The target is the cyclin-dependent kinases regulatory subunit of Panagrolaimus. Its binding site is formed mainly by strands and loops, with aromatic and aliphatic side chains alongside several acidic ones.

Target sequence: MKAPPSNTSSHHQKLPFYLRKPEVFPIDAYEFCYSDVYSDDDFDYRHVTIKEQYRKYVPQNCLFSEDEWRGIGVQMSPGWIHFMIHNPEPHILIFRRPKKN

Starting minibinder, 83 residues: SAEVRMLKQMLMQRLTEQLRAKFRIMKIEREGGGSAAAQEEIAMLKAMIEELHQMRMVVKGMLEEAEEEEEEEEEGEGEEEEQ

Predicted starting complex, target first:
Amino acid sequence: MKAPPSNTSSHHQKLPFYLRKPEVFPIDAYEFCYSDVYSDDDFDYRHVTIKEQYRKYVPQNCLFSEDEWRGIGVQMSPGWIHFMIHNPEPHILIFRRPKKN
Amino acid sequence: SAEVRMLKQMLMQRLTEQLRAKFRIMKIEREGGGSAAAQEEIAMLKAMIEELHQMRMVVKGMLEEAEEEEEEEEEGEGEEEEQ
């Protein structure tokens, strides 16, 4: 049986942005807006905004691994975790990092 | 332009405030959240989040118009000099 595993394989088309980043995207697709770091007692937070015109290429309900968000061009120090999806604006990537001892 | 930069800064500041309120709700819920005081704080934070969202949507509309005006001016400037 060589059919794709199911019609859920058609959701394969919502792969992480970096898997659909051939040379066809304009350079401004990678001009992200980086927030300052802000904190509570437990975590540091930061968010990175992909331009709204490219939001349709951001996978729905998908948290990126470090390799994945680095692959789409986000540049941050090690330790940041993409931990939350902001509905209704999924092109805003929300990160946290444990505070240092 | 200066207007576009100002509008982008406003969006960023309001989003940060909105997310801080959301993270505060998450912390209260993680810590039990069952008291009347905790529920009152959550309600206040939810109202704040909604207000911030509405303000951000207005500013996004203004930014969209400002960016469209910049695109139109760039196109018109290139064409007018050949008359």
């Amino acid at each position: 049986m060589k059919a794709p595993p199911s019609n859920t394989s058609s959701h394969h088309q919502k792969l992480p942005f970096y898997l659909r980043k051939p040379e066809v995207f304009p350079i401004d697709a990678y001009e992200f807006c980086y927030s300052d770091v802000y904190s509570d007692d437990d975590f540091d937070y930061r968010h990175v905004t992909i331009k709204e015109q490219y939001r349709k290429y951001v996978p729905q309900n998908c948290l990126f691994s470090e390799d994945e968000w680095r692959g789409i061009g986000v540049q941050m120090s090690p330790g940041w975790i993409h931990f939350m999806i902001h509905n209704p604006e999924p092109h805003i990537l929300i990160f946290r990092r444990p505070k240092k001892n | 332009s200066a207007e576009v930069r100002m509008l982008k800064q406003m969006l960023m500041q309001r989003l940060t405030e909105q997310l801080r309120a959301k993270f505060r709700i998450m912390k209260i819920e993680r810590e039990g959240g069952g008291s009347a005081a905790a529920q009152e704080e959550i309600a206040m934070l939810k109202a704040m989040i909604e207000e911030l969202h509405q303000m951000r949507m207005v500013v996004k509309g203004m930014l969209e118009e400002a960016e469209e005006e910049e695109e139109e001016e760039e196109e018109g400037e290139g064409e007018e000099e050949e008359q």

The binder's first helix lies against target Y38, Y45, H47, F83, M84, I92 and I94, and its second reaches target E52 and E89. All structures, and all verdicts on whether a change helps, harms or preserves binding, are computed rather than measured. Each mutant is built from and compared with the baseline, the best design so far.

The first mutant is R20L+M26E. Binder R20 packs against target Y38 and hydrogen-bonds to the S39 backbone, while binder M26 grazes target F83 and M84. The predicted effect is negative. L20 still meets Y38 but cannot make the hydrogen bond, and binder F23 loses Y38. The missing bond may contribute, as may a carboxylate beside nonpolar M84.

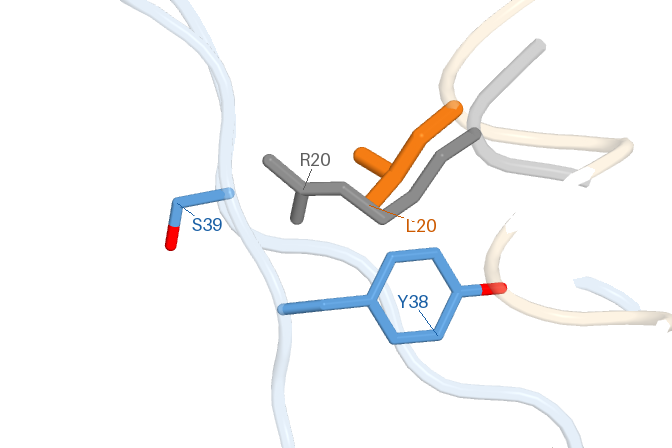
R20L near target Y38 and S39, with the old side chain gray, the new one orange and target residues blue. The close-ups each come from a single predicted structure, whose polar contacts are dashed; the text counts only contacts that most of the models share.

L15F+T16V alters binder L15, which rests on target H47 and I92, and T16, which rests on target Y38. The modelled interaction gets weaker. Both keep their partners and F15 adds target H86, but binder L19 loses H47 and binder R20 stops packing on Y38. The new shapes may disturb how their neighbors sit.

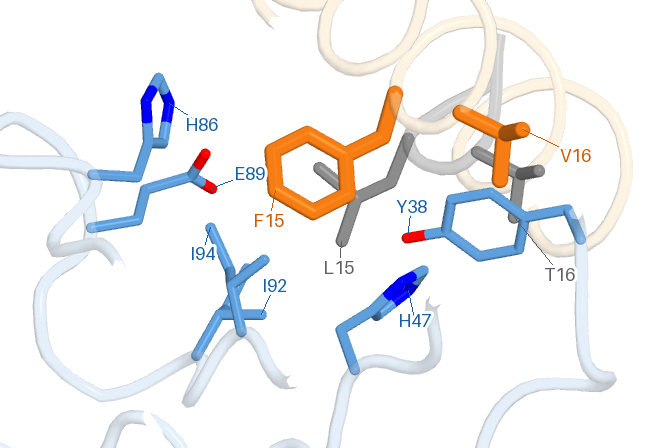
L15F+T16V with target Y38, H47, H86 and I92.

In L19F+H53F, binder L19 starts against target H47 and I94, and H53 just brushes target P88. The modelled interface improves, and this mutant becomes the baseline. F19 retains both partners and adds target Y38, H86 and I92, whereas F53 remains peripheral. Although binder M12 loses target H47 and binder K27 loses target D41, fuller packing by the ring at 19 is a plausible explanation. Neither change is tested alone.

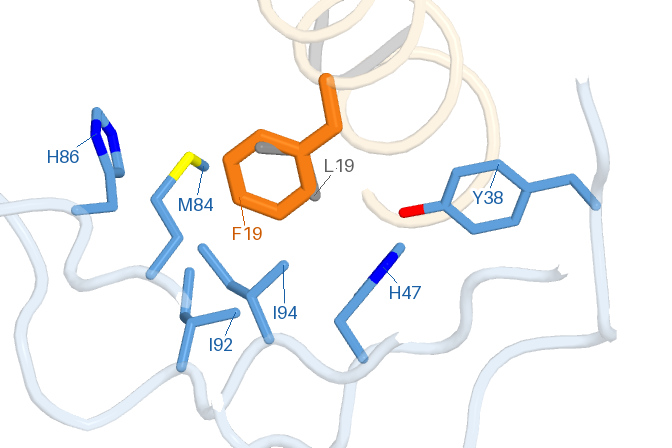
L19F among target Y38, H47, H86, I92 and I94.

F19N+K27H replaces that ring together with binder K27, which forms a salt bridge with target D42. The pair is computed to be strongly unfavorable. N19 touches only target Y38, to which it hydrogen-bonds, and H27 finds no stable partner. A small amide probably cannot make up for the lost packing and charge pairing.

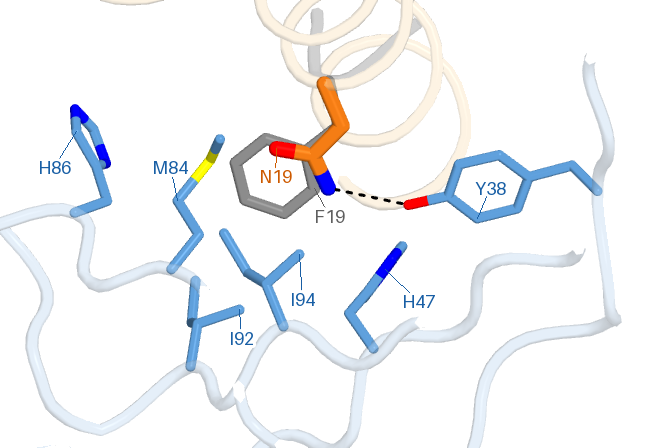
F19N with target Y38, H47, I92 and I94.

Q18H+F19W changes binder Q18, in slight contact with target H86, and the extensively packed F19. The modelled interface deteriorates sharply. No reliable binding arrangement emerges, so the new contacts are unknown. Tryptophan may be too large for the space phenylalanine fills, though H18 could also contribute.

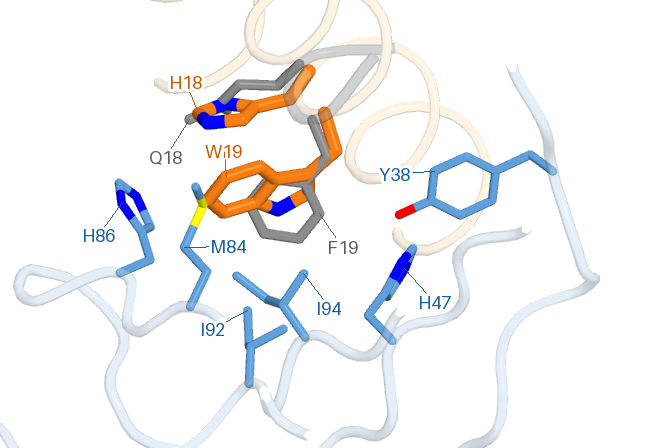
Q18H+F19W near target Y38, H47, H86 and I94.

L15M+E64D pairs a change at binder L15, on target H47 and I92, with one at E64, which has no lasting target contact. The predicted effect is negative. M15 keeps the same partners and D64 gains none, while binder M12 regains H47 and binder M26 loses target M84. These contacts offer no clear explanation.

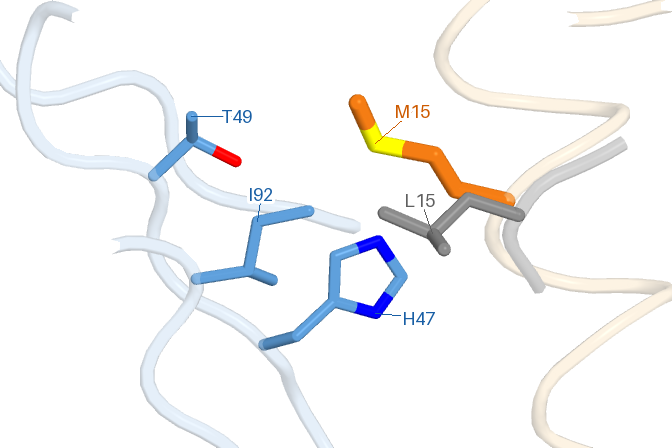
L15M beside target H47 and I92.

M26I+F53K replaces binder M26, now packed on target M84, and F53, which skims target P88 and E89. The modelled interaction gets much weaker. Neither new residue holds a contact, and the binder shifts on the target. Branched isoleucine may lack methionine's reach, and K53 does not pair with E89 despite its opposite charge.

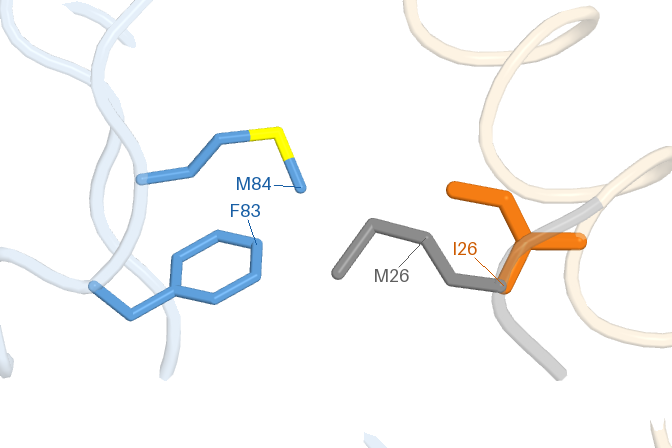
M26I near target F83 and M84.

R20A+R56F removes binder R20, with its contacts to target Y38 and S39, and R56, which forms a salt bridge with target E89. The combination is computed to be highly unfavorable. The binder cannot be placed with confidence, perhaps because each helix loses a polar anchor.

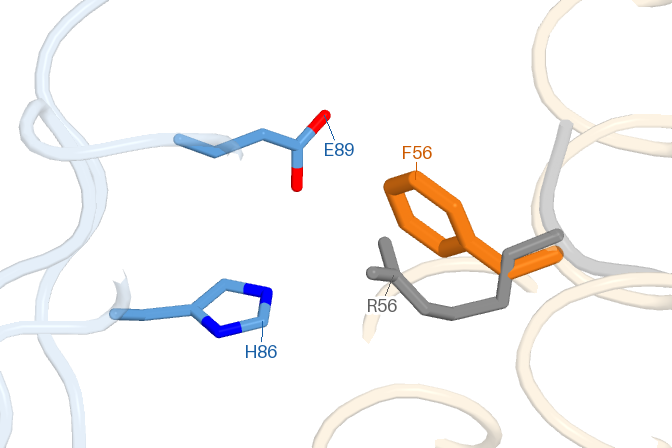
R56F near target H86 and E89.

F23L+M26K alters binder F23, which sits among target Y38, Y45, F83, M84 and I94, and M26, on M84. The modelled interface deteriorates. L23 loses Y38 and I94, while K26 still packs on M84. New links from binder K22 to target H86 and from binder K27 to target D41 apparently do not offset reduced packing or a charge beside a nonpolar patch.

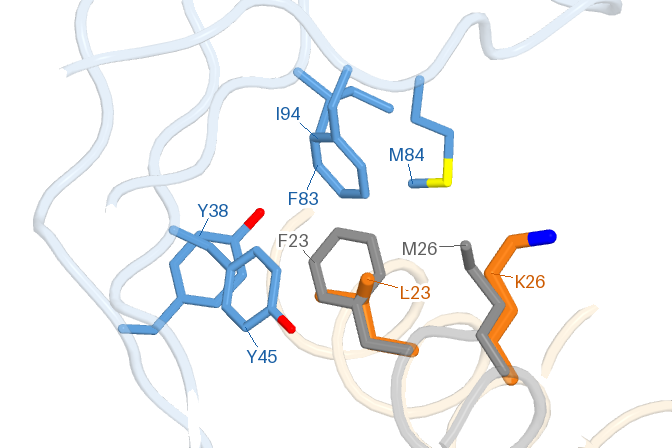
F23L+M26K with target Y38, Y45, F83, M84 and I94.

M12A+F23L combines the same change at 23 with shortening of binder M12, which lies on target C33 and S35. The predicted effect is roughly neutral, and the baseline stays. A12 makes no steady contact, L23 keeps target Y38, Y45 and F83, and the same K22 and K27 links appear. Leucine can thus be tolerated at 23, which suggests that M26K contributed to the previous result, unless M12A compensates here.

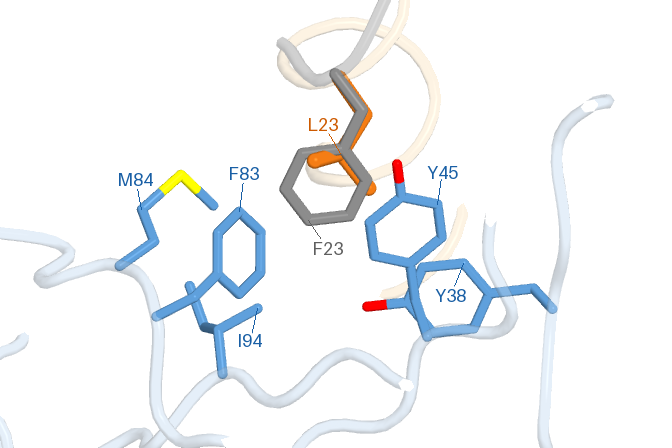
F23L with target Y38, Y45, F83, M84 and I94.

In R30Q+K60V, binder R30 starts near the like charge of target R96, and K60 forms a salt bridge with target E52. The predicted effect is strongly negative. Both replacements lose touch with the target. Any relief of repulsion seems outweighed by losing the E52 bridge, or positive charge generally, beside an acidic surface.

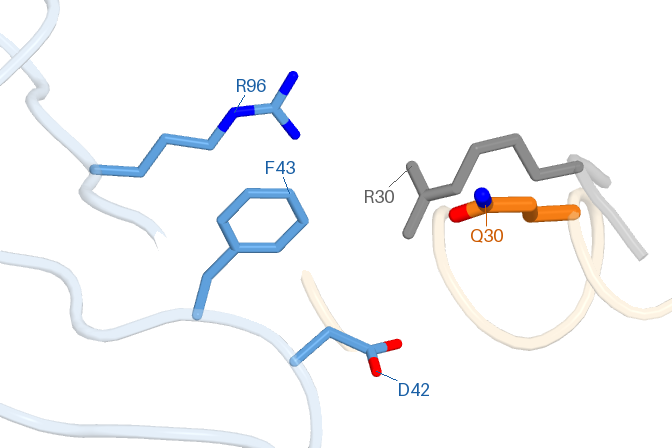
R30Q near target D42, F43 and R96.

M26F+K27Y puts aromatic rings in place of binder M26, on target M84, and K27, paired with target D42. The modelled interaction weakens greatly. No dependable bound structure is obtained. Crowding and the loss of lysine's charge are both possible causes.

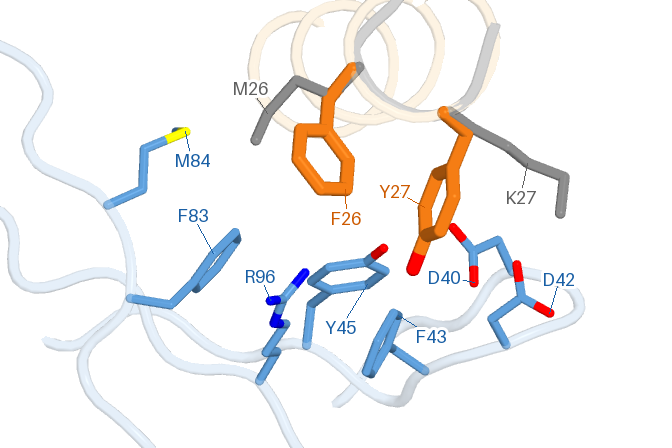
M26F+K27Y laid onto the baseline's pose, with target D42, F83 and M84.

M26R+R56M trades binder M26, on target M84, for arginine and replaces R56, the partner of target E89. The modelled interface deteriorates markedly. R26 still packs on M84, but M56 makes no stable contact. Binder K22 also moves from M84 to target H86, and binder K27 from target D42 to D41. The missing E89 bridge and a charge at 26 may both be costly.

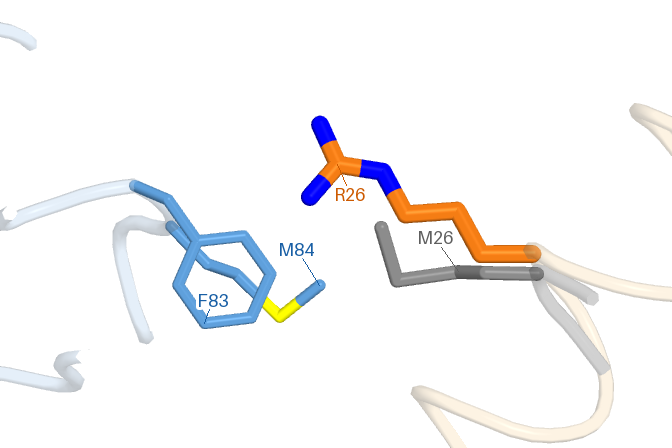
M26R beside target F83 and M84.

M12L+R20S changes binder M12, on target C33 and S35, and R20, on target Y38 and S39. This is computed to be unfavorable. L12 retains only S35, and S20 scarcely reaches Y38, although binder K27 gains target D41. Since a mutant with alanine at 12 was tolerated, the loss of R20's packing and hydrogen bond is the likelier cause.

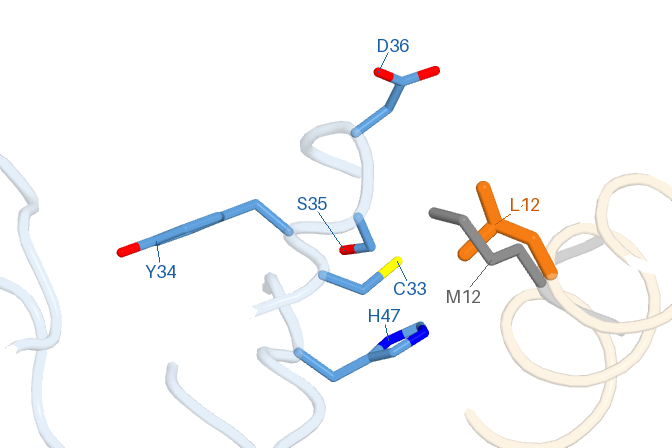
M12L near target C33, S35 and H47.

M26L+K27E replaces binder M26, on target M84, and reverses the charge of K27, which pairs with target D42. The modelled interaction becomes far weaker. The binder's position is left uncertain, but a glutamate facing the target's D40 to D42 stretch would be expected to repel it.

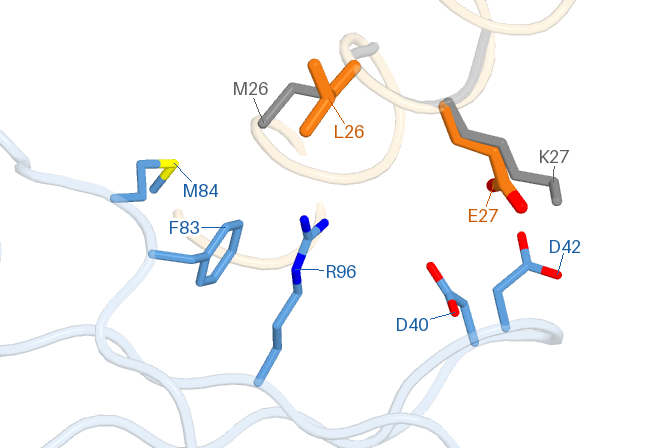
M26L+K27E laid onto the baseline's pose, with target D40, D42 and M84.

M12E+K22V alters binder M12, on target C33 and S35, and K22, which packs on target M84. The predicted effect is positive, and both changes join the baseline. E12 packs against target H47 and hydrogen-bonds to it, V22 keeps M84, and binder M26 moves from M84 to target F83. The carboxylate plausibly suits the histidine, and valine offers methionine an uncharged neighbor, but their contributions cannot be separated.

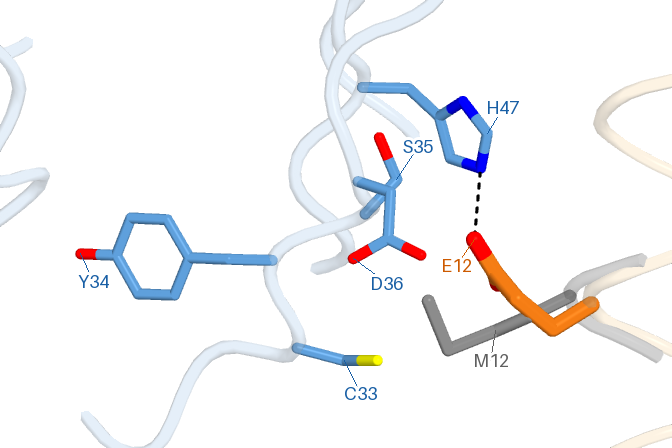
M12E with target C33, S35 and H47.

F19V+F23T shrinks both binder rings, which together cover the target surface from H47 and I92 to Y45 and F83. The modelled interface deteriorates severely. V19 keeps only target Y38 and I94, T23 keeps only Y45, and binder E12 no longer packs on H47. These short side chains probably leave the center underfilled.

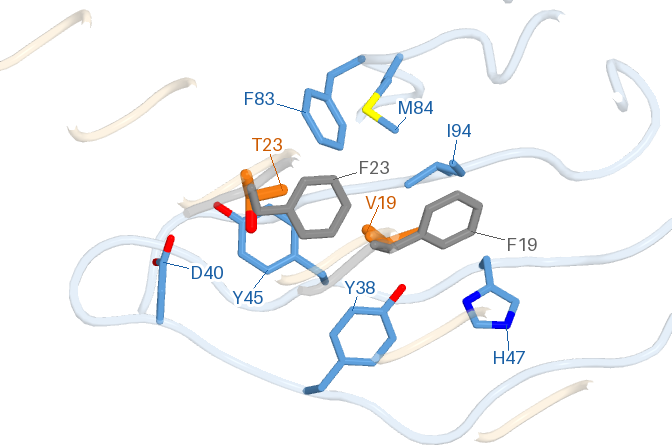
F19V+F23T with target Y38, Y45, H47, F83 and I94.

F23W+R56F enlarges binder F23, in the cluster around target Y45 and F83, and removes R56 from target E89. The predicted effect is very negative. No trustworthy placement results. Tryptophan may crowd the cluster, but R56F also appeared in an earlier mutant that could not be placed, so it might suffice alone.

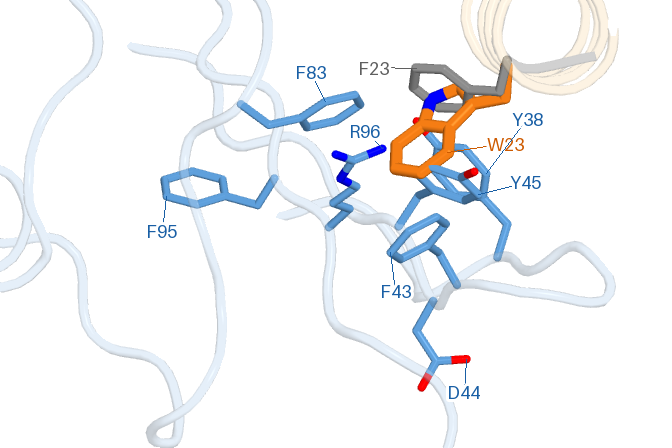
F23W laid onto the baseline's pose, with target Y38, Y45 and F83.

R20K+R56K keeps the charges of binder R20, on target Y38 and S39, and R56, on target E89. The pair is computed to be strongly unfavorable. K20 still packs on Y38 and K56 still bridges to E89, but the S39 hydrogen bond disappears and the binder shifts. Arginine's reach and hydrogen-bonding geometry may matter beyond its charge.

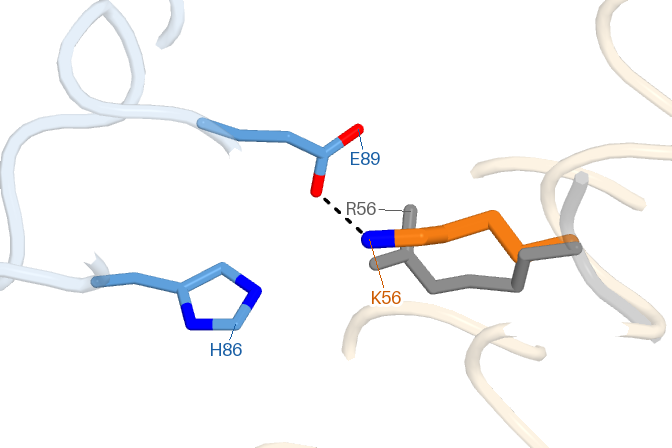
R56K near target H86 and E89.

The best design carries M12E+L19F+K22V+H53F. Its interface is modelled with confidence, and its predicted binding is far better than that of the start.

Final sequence: SAEVRMLKQMLEQRLTEQFRAVFRIMKIEREGGGSAAAQEEIAMLKAMIEELFQMRMVVKGMLEEAEEEEEEEEEGEGEEEEQ

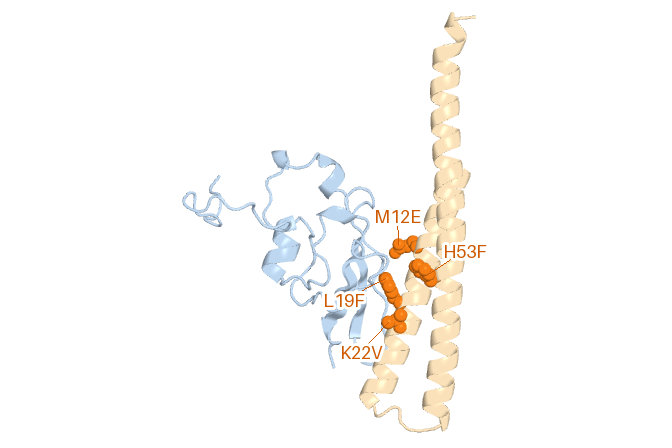
The final complex, with the target pale blue, the binder pale orange and side chains that differ from the start as orange spheres.

The predictions favor a nonpolar center on the first helix. Phenylalanine at binder position 19 spans target Y38, H47, H86, I92 and I94, and phenylalanine at 23 extends the packing to Y45, F83 and M84, although leucine can be tolerated there. Around them, the favored binder residues are L15 on target H47 and I92, T16 on Y38, V22 on M84, M26 on F83, and E12 as a hydrogen-bond partner for H47. On the second helix, binder F53 rests on target P88.

At the edges, the predictions favor binder R20 for the target's S39 backbone, K27 and R30 for D42, R56 for E89 and K60 for E52. They disfavor mutants that remove these basic residues, swap the arginines at 20 and 56 for lysine, replace M26, or put small side chains or tryptophan at 19 or 23. Because every mutant combines two changes, these preferences for single positions remain inferences.